Study questions: a VH/VL antibody binder against a GNAT family N-acetyltransferase

The target is a GNAT family N-acetyltransferase from Hyphomicrobiales, a family of enzymes that move acetyl groups from acetyl-CoA to their substrates. Whether an edit strengthens, weakens or preserves binding is judged by computation, and the structures are computed too; nothing here is measured.

Target sequence: MVVTIRAITLGDAAGYNAVLGAVAREQKYLRMTDAPPIERTRNFVAHNIERRNPHLVAVNQDVVIGWCDICREPDMARHVGSLGMGVMSGFRGRGVGSALMKSALAAAKEEGFKRIELEVYASNTKAIALYERFGFEREGLRRKAVCIQNAWDDVVPMGLLWL

Starting antibody, heavy (H:) then light (L:) chain: VH: QVQLVQSGAEVKKPGASVKVSCKASGYTFTVYSIHWVRQAPGQGLEWMGWINALDGTTNYTQMFQGRVTMTRDTSISTAYMEVSRLRSDDTAVYYCAREYMGPLMSVYGFVWGKGTTVTVSS VL: QSALTQPPSASGSPGQSVTISCTGTSSDVGLGEGVSWYQQHPGKAPKLMIYEVSRRPSGVPDRFSGSKSGNTASLTVSGLQAEDEADYYCSSLDYSGIVVFGGGTKLTVL

In silico complex, binder last:
């Protein structure tokens, strides 16, 4: 399996939208339950490029199979990046998430971020373990903060500091 | 700084059309959608729809479907909104607004134009 | 589109605190993070006062604060001043790009 990690381009918007939709429709990992309109996805890609927000894709045989983006927070939190990521189910457990994370965090450090944060569902123990391996620490528990397929889950905020 | 400069006030008769312009500056025009929101005298804000500035794709509320046309000209960074078959209850201030985007495609809110007053009177 | 309910009016005397509510559903207010608040003076465009439930843009005084509990978001204006007399709107925007505004609350400073 050959997977390439690279910066997203506008030409990737359709492939990114497809993997985002596939992960969203699992209704296990994301607040969104389906892909947004392609136009909104394209705008988000363009926004990240213009703002120099790290936005990486994982590509296998010209197909986008995963992403990781780190968006700068505004105002008094301009040193903070909010991280989102996902990997197509058929490609999980093969180091794709680690490769995406490594590249995204490296790019964020180069852009002067001092803190990276994310939210993860408590039931997603594999993602939490990945984040902890990269030095993220749990910062709390928001009990019953989501309801997914008629089952409650908690939200775990996590942070990584480079101060 | 992001600015949205709208065309001047319009007075129209019922049955006519009106086309309002919104010239953007301070950012790359094609990156963000332009929303249109109207406000009748003494009333709240009413969302009309958006146009994607890059490809011109639109999304209108059902109330305006068939009467509103949103367009843009990327060469002059300008969005347009046209309402046809005007009625007296279309009298309102019409705002253009740009999305203020956050992580995971969230939207924190809007950056607003100053509004264009359209008066429809017989 | 009236998924967001606000009281039509609110009032307070200078120096007091006033809270304006915005009630929606679990899918927009309760579980969502994207509630924003706008201030609008007569004849002026709306101005963003609060985003993401409780965050203030640069230049907005810290006497404006936001919170939520359950399906209700709240805007609190403390240390009320005459210039705070305005209309206040909450809003949400979903991932499909559909925008919902509350009906607005006219805040009067007595």
């Amino acid at each position: 399996m050959v997977v390439t990690i690279r910066a997203i381009t506008l030409g990737d918007a359709a492939g990114y939208n497809a993997v985002l939709g596939a992960v969203a429709r699992e209704q296990k990992y994301l607040r969104m339950t389906d892909a947004p309109p392609i136009e909104r996805t394209r705008n988000f890609v363009a926004h990240n490029i213009e703002r120099r927000n790290p936005h990486l894709v994982a590509v296998n045989q010209d197909v986008v199979i995963g992403w990781c983006d780190i968006c700068r927070e505004p105002d008094m939190a301009r040193h903070v990046g909010s991280l989102g990521m996902g990997v197509m189910s058929g490609f999980r457990g093969r180091g794709v998430g680690s490769a995406l994370m490594k590249s995204a965090l490296a790019a964020a450090k180069e852009e002067g971020f001092k803190r990276i944060e994310l939210e993860v569902y408590a039931s997603n123990t594999k993602a939490i373990a990945l984040y902890e391996r990269f030095g993220f620490e749990r910062e709390g528990l928001r009990r019953k903060a989501v309801c997914i397929q008629n089952a409650w889950d908690d939200v775990v905020p996590m942070g990584l500091l480079w101060l | 700084q992001v600015q949205l400069v709208q065309s001047g006030a319009e007075v129209k008769k019922p049955g006519a059309s009106v086309k309002v312009s919104c010239k953007a500056s301070g950012y790359t025009f094609t990156v963000y959608s332009i929303h249109w929101v109207r406000q009748a005298p003494g009333q709240g804000l009413e969302w009309m729809g958006w146009i994607n500035a890059l490809d011109g794709t639109t999304n209108y509320t059902q109330m305006f479907q068939g009467r509103v046309t949103m367009t843009r000209d990327t060469s002059i960074s300008t969005a347009y909104m046209e309402v046809s078959r005007l009625r007296s209850d279309d009298t309102a201030v019409y705002y253009c607004a740009r999305e203020y985007m956050g992580p995971l495609m969230s939207v924190y809110g809007f950056v607003w134009g100053k509004g264009t007053t359209v008066t429809v009177s017989s | 589109q009236s998924a967001l309910t606000q009281p039509p009016s609110a009032s307070g005397s200078p120096g007091q605190s006033v809270t304006i509510s915005c009630t929606g559903t679990s899918s927009d207010v309760g579980l969502g993070e994207g509630v924003s608040w706008y201030q609008q003076h007569p004849g002026k465009a709306p101005k963003l006062m609060i985003y993401e439930v409780s965050r203030r843009p640069s230049g907005v005084p810290d006497r404006f604060s936001g919170s939520k509990s359950g399906n209700t978001a709240s805007l609190t204006v403390s240390g009320l001043q005459a210039e705070d007399e305005a209309d206040y709107y909450c809003s949400s925007l979903d991932y499909s790009g559909i925008v919902v505004f509350g009906g607005g609350t006219k805040l009067t400073v007595l």

Numbering runs sequentially along each chain. In the starting model, the heavy chain lies along a target helix: H:Asn52, H:Leu54 and H:Asp55 meet target Glu39, Arg42 and Asn43, while H:Tyr32 meets target His47. In CDR-H3, H:Met105 sits among target Tyr16, Leu20, Pro36, Thr41 and Phe44. H:Tyr108 and the light chain's L:Tyr51, L:Arg55 and L:Ser58 cover a target loop at Glu73, Pro74 and Asp75. Each mutant below is compared with the current lead, which at first is this design.

Statement: H:p.Leu104His, an edit in CDR-H3, would impair recognition of the target. True?

Prediction: Not true; recognition improves, and the edit is carried forward. H:Leu104 makes only slight contact with target Met32, Phe44, Asp69 and Gly84. H:His104 hydrogen-bonds to target Asp69 and Ser82 and packs against Leu83. A polar ring probably suits this partly polar patch better than an aliphatic chain.

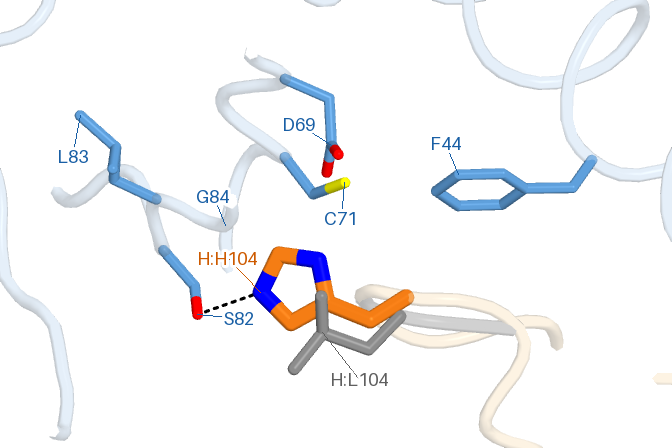
Close-up of H:p.Leu104His (old side chain gray, new one orange) with target Phe44, Asp69, Cys71, Ser82, Leu83 and Gly84 in blue. These views use one predicted model apiece and draw its polar contacts as dashes; some don't hold up in repeat predictions, and the text doesn't count them.

True or false: with H:p.Met105Ser, next door in CDR-H3, the binder no longer binds the target as well as the current lead.

Prediction: True, it binds far less well, and the edit is dropped. H:Met105 packs against target Tyr16, Leu20, Met32, Pro36, Thr41 and Phe44. With serine, the model cannot place the binder confidently, so no new contacts can be read. The likely reason is that serine is too small and polar for this largely nonpolar site.

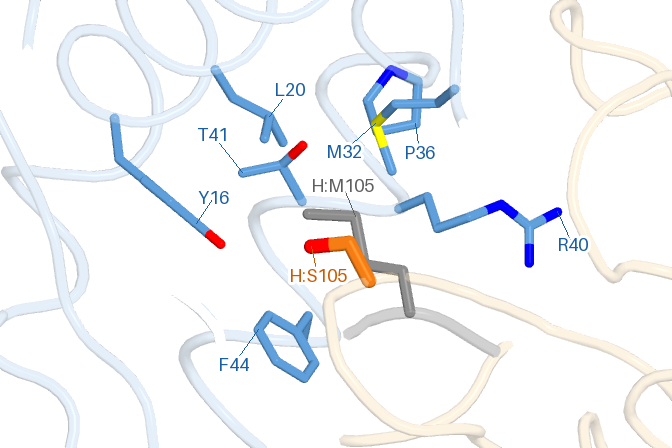
Close-up of H:p.Met105Ser with target Tyr16, Leu20, Met32, Pro36, Arg40, Thr41 and Phe44.

With L:p.Ser96Pro, in CDR-L3, is binding to the target tightened or loosened?

Prediction: Loosened, by the look of it, so the lead stands. L:Ser96 packs against target Pro37; L:Pro96 only grazes Arg40. Elsewhere, H:Asn52 no longer packs on target Glu39, H:His104 loses its hydrogen bond to Asp69, and H:Met105 loses Leu20 while its backbone gains a hydrogen bond to Arg40. Proline's rigidity may disturb the loop, though the contacts do not prove it.

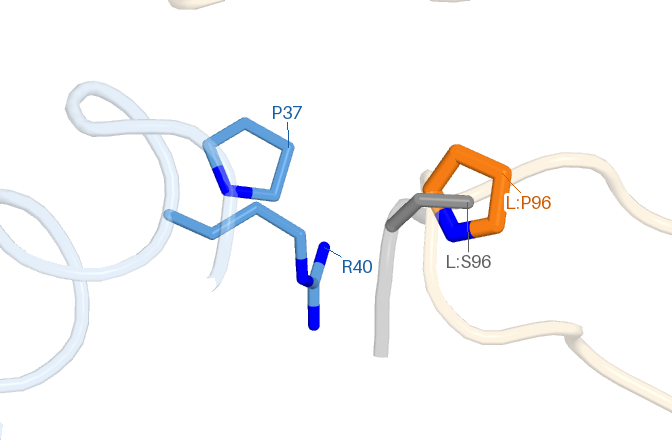
Close-up of L:p.Ser96Pro with target Pro37 and Arg40.

True or false: L:p.Ser58Tyr, in CDR-L2, strengthens binding to the target.

Prediction: False; binding is essentially unchanged, and the lead keeps its serine. L:Ser58 hydrogen-bonds to target Asp75 through both backbone and side chain, and packs on it. L:Tyr58 keeps only the packing, and L:Tyr51 stops packing on target Pro74. Why these losses cost so little is not clear from the contacts; perhaps the larger aromatic surface compensates.

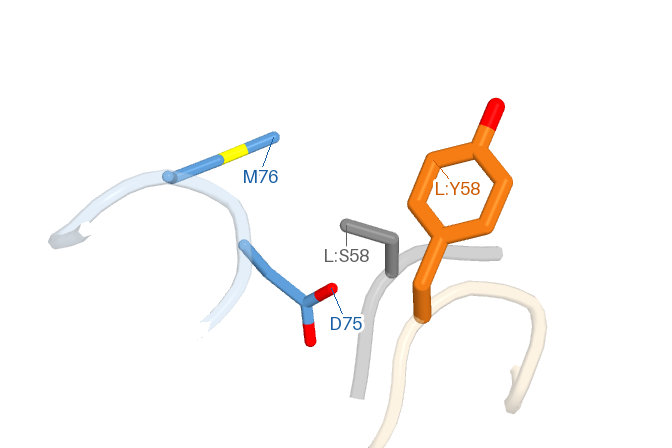
Close-up of L:p.Ser58Tyr with target Asp75 and Met76.

Statement: H:p.Tyr108Phe, in CDR-H3, would impair recognition of the target. True?

Prediction: True, recognition is severely impaired, and the edit is dropped. H:Tyr108 hydrogen-bonds to target Glu73 and packs on Pro74. The phenylalanine mutant has no reliably modelled interface. Since the two side chains differ only by a hydroxyl, the lost hydrogen bond to an acidic residue is the likely cause.

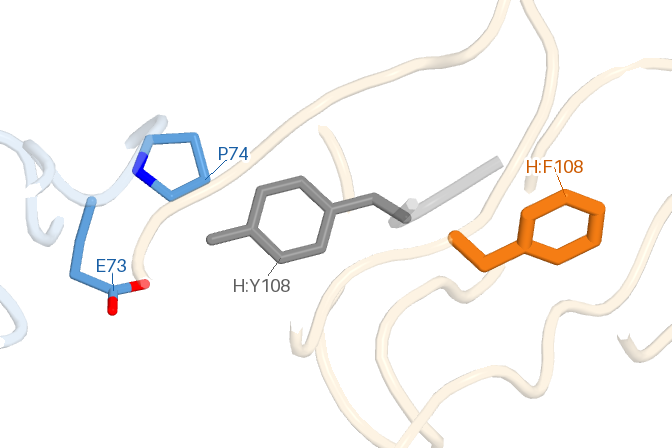
Close-up of H:p.Tyr108Phe, the variant laid onto the earlier design's pose, with target Glu73 and Pro74.

True or false: with H:p.Tyr32Asn, in CDR-H1, the binder no longer binds the target as well as the current lead.

Prediction: True, it binds much less well, and tyrosine stays. H:Tyr32 both hydrogen-bonds to and packs on target His47. With asparagine the modelled position is too uncertain to interpret. Asparagine is polar but lacks an aromatic ring, so lost packing on the histidine is a plausible reason.

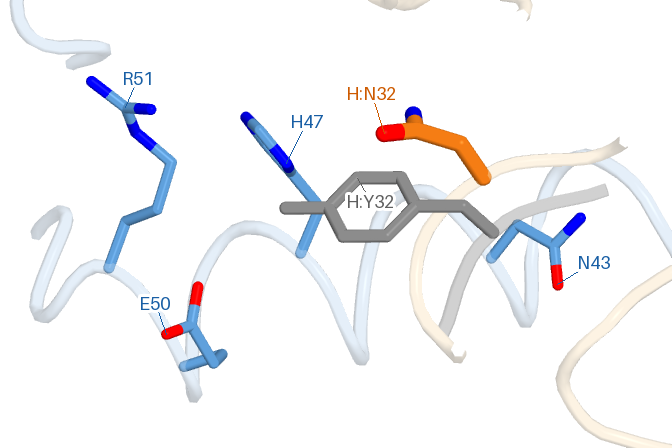
Close-up of H:p.Tyr32Asn with target Asn43, His47, Glu50 and Arg51.

With H:p.Pro103Trp in CDR-H3 and L:p.Ser58His in CDR-L2 made together, is binding to the target tightened or loosened?

Prediction: Loosened, and greatly; neither edit is kept. H:Pro103 packs on target Cys71 and Ser82, and L:Ser58 contacts Asp75. The double mutant yields no dependable placement for either new residue. Tryptophan's bulk may be too much where proline fits, but the edits come together, so the blame cannot be divided.

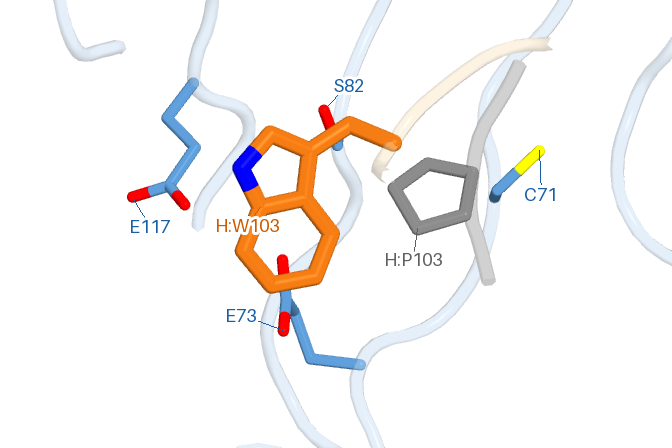
Close-up of H:p.Pro103Trp with target Cys71, Glu73, Ser82 and Glu117.

True or false: the pair H:p.Thr28Glu, in CDR-H1, and L:p.Asp94Glu, in CDR-L3, strengthens binding to the target.

Prediction: False; binding gets far weaker, and both edits are dropped. H:Thr28 hydrogen-bonds to target Glu50, whereas H:Glu28 scarcely meets it. L:Asp94 only grazes target Arg40, and L:Glu94 makes no lasting contact. Like charges at H:Glu28 and target Glu50 probably repel, but this mutant alone cannot separate the two edits.

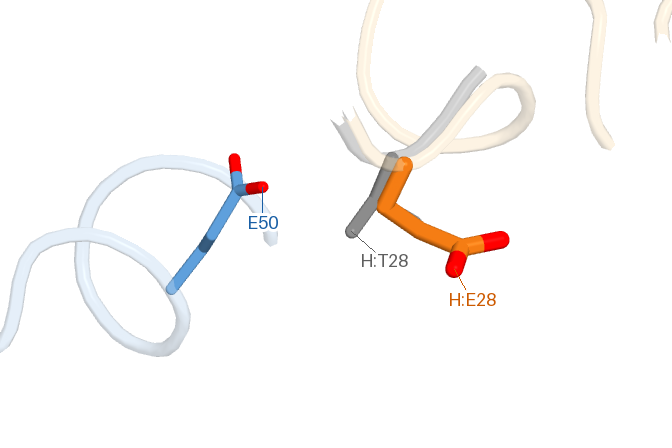
Close-up of H:p.Thr28Glu with target Glu50.

Statement: H:p.Thr28Lys, at that same CDR-H1 position, would impair recognition of the target. True?

Prediction: Not true; recognition stays steady, and the lead keeps threonine. H:Lys28 packs on target Glu50 in place of threonine's hydrogen bond. Its positive charge is at least compatible with the acidic residue, which may offset the lost bond.

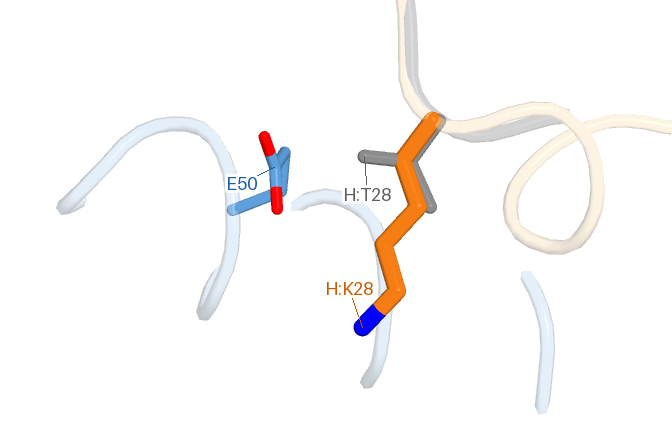
Close-up of H:p.Thr28Lys with target Glu50.

True or false: with L:p.Tyr51Asn, a framework edit, the binder no longer binds the target as well as the current lead.

Prediction: True, it binds less well, and the edit is dropped. L:Tyr51 packs on target Pro74 and hydrogen-bonds to Asp75; L:Asn51 holds no stable target contact. A new hydrogen bond from the H:Met105 backbone to target Arg40 does not make up the difference. Asparagine probably lacks the size and aromatic surface to cover the proline.

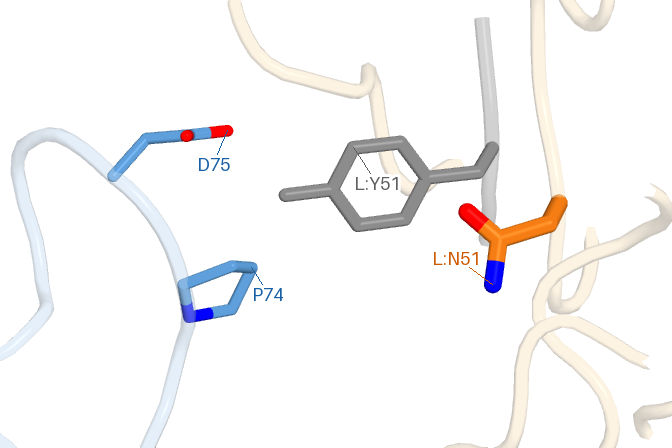
Close-up of L:p.Tyr51Asn with target Pro74 and Asp75.

With H:p.Met101Pro, in CDR-H3, is binding to the target tightened or loosened?

Prediction: Loosened, by a wide margin, so methionine stays. H:Met101 packs across target Asn43, Phe44 and His47, while H:Pro101 reaches only His47. The shorter, stiffer side chain presumably covers too little of the helix.

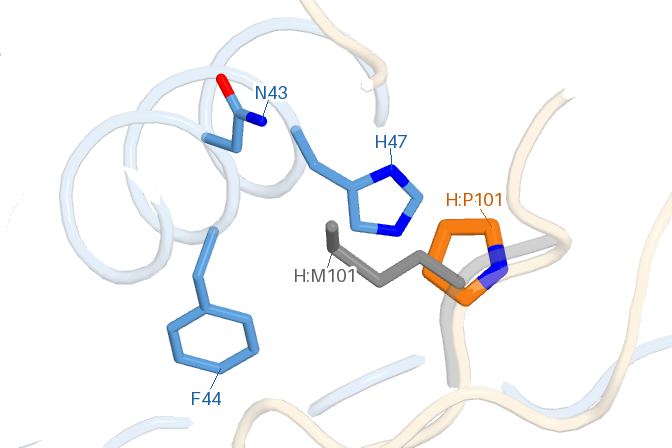
Close-up of H:p.Met101Pro with target Asn43, Phe44 and His47.

True or false: H:p.Met105Leu, in CDR-H3, strengthens binding to the target.

Prediction: True, binding improves, and the edit joins H:His104 in the lead. H:Leu105 still packs on target Met32, Pro36, Thr41 and Phe44, though it gives up Tyr16 and Leu20. Meanwhile H:His104 gains packing on target Ser82 and a hydrogen bond to its backbone. Leucine keeps the site nonpolar, which fits; the gain itself may come partly through the neighboring histidine.

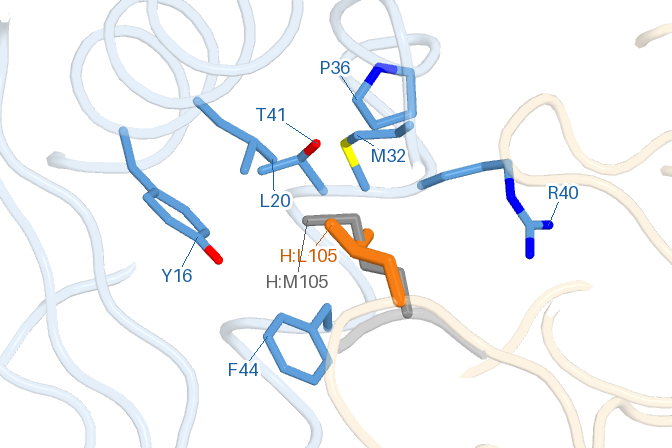
Close-up of H:p.Met105Leu with target Tyr16, Leu20, Met32, Pro36, Arg40, Thr41 and Phe44.

Statement: H:p.Asn52Asp and H:p.Thr57Val, both in CDR-H2, would together impair recognition of the target. True?

Prediction: Not true; recognition improves, and both edits are carried forward. H:Asp52 gives up a hydrogen bond to the backbone of target Glu39 but forms a salt bridge with Arg42, keeping its bond to Asn43. H:Val57 packs on Glu39 as threonine did. Opposite charges at H:Asp52 and target Arg42 are a likely source of the gain, yet the edits are not tested apart.

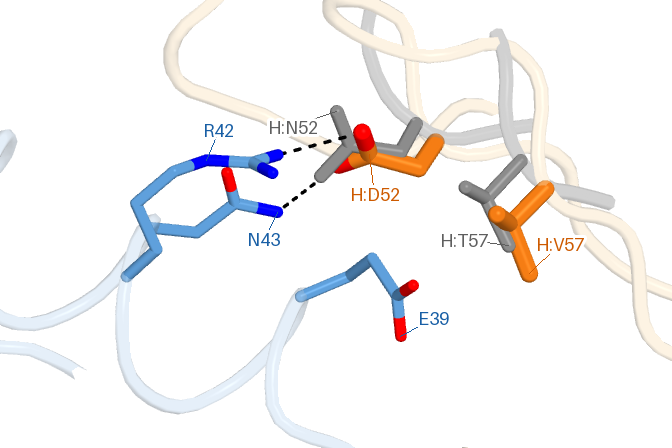
Close-up of H:p.Asn52Asp and H:p.Thr57Val with target Glu39, Arg42 and Asn43.

True or false: with H:p.His104Ile, in CDR-H3, the binder no longer binds the target as well as the current lead.

Prediction: True, it binds far less well, and histidine stays. H:His104 hydrogen-bonds to target Asp69 and Ser82 and packs on Ser82 and Leu83; H:Ile104 only grazes Phe44. The whole pose shifts, and H:Leu105 loses target Leu20 and Met32. Isoleucine cannot replace the histidine's polar contacts, which probably contributes.

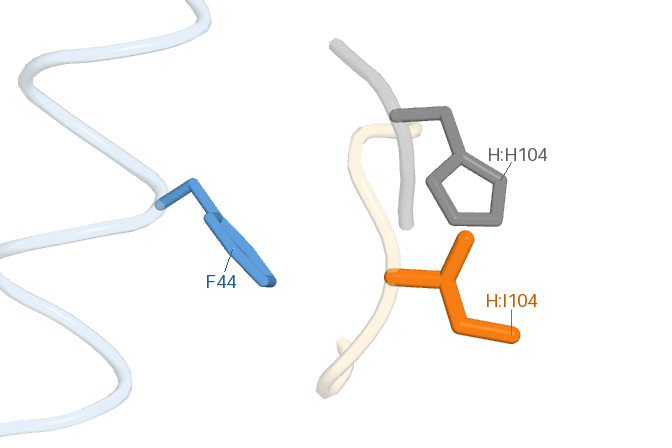
Close-up of H:p.His104Ile, the old binder laid onto the new pose, with target Phe44.

The best design overall therefore carries H:p.Leu104His, H:p.Met105Leu, H:p.Asn52Asp and H:p.Thr57Val, and is predicted to bind far better than the starting antibody.

Final design, heavy then light chain: VH: QVQLVQSGAEVKKPGASVKVSCKASGYTFTVYSIHWVRQAPGQGLEWMGWIDALDGVTNYTQMFQGRVTMTRDTSISTAYMEVSRLRSDDTAVYYCAREYMGPHLSVYGFVWGKGTTVTVSS VL: QSALTQPPSASGSPGQSVTISCTGTSSDVGLGEGVSWYQQHPGKAPKLMIYEVSRRPSGVPDRFSGSKSGNTASLTVSGLQAEDEADYYCSSLDYSGIVVFGGGTKLTVL

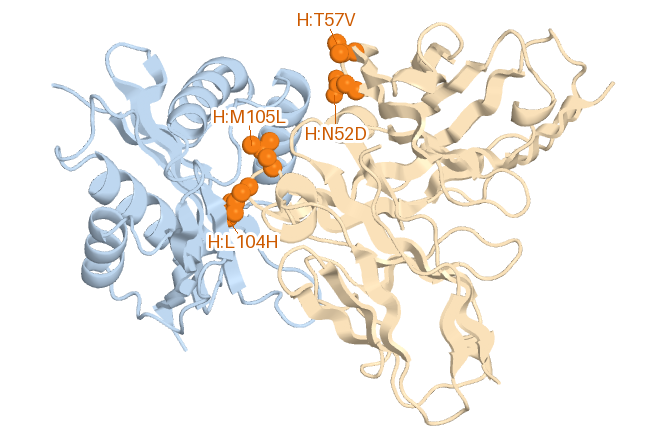
The whole final complex, target pale blue and binder pale orange, with the side chains that differ from the start as orange spheres.

What does this target want from a binder? The predictions favor a nonpolar side chain at H:105, among target Leu20, Met32, Pro36, Thr41 and Phe44: leucine does better than methionine, and serine fails badly. Beside it, H:104 favors histidine, which can hydrogen-bond to target Asp69 and Ser82, over leucine or isoleucine. Along the helix, they favor keeping H:Tyr32 against target His47 and H:Met101 across Asn43, Phe44 and His47. Aspartate at H:52 looks well matched to target Arg42, though it is tested only alongside H:Val57. At the Glu73 to Asp75 loop, H:Tyr108 needs its hydroxyl and L:Tyr51 its aromatic bulk, while L:58 tolerates serine or tyrosine. Avoid proline at H:101 and L:96. Be wary of negative charge at H:28, near target Glu50, and of tryptophan at H:103, though each of those warnings rests on a paired mutant.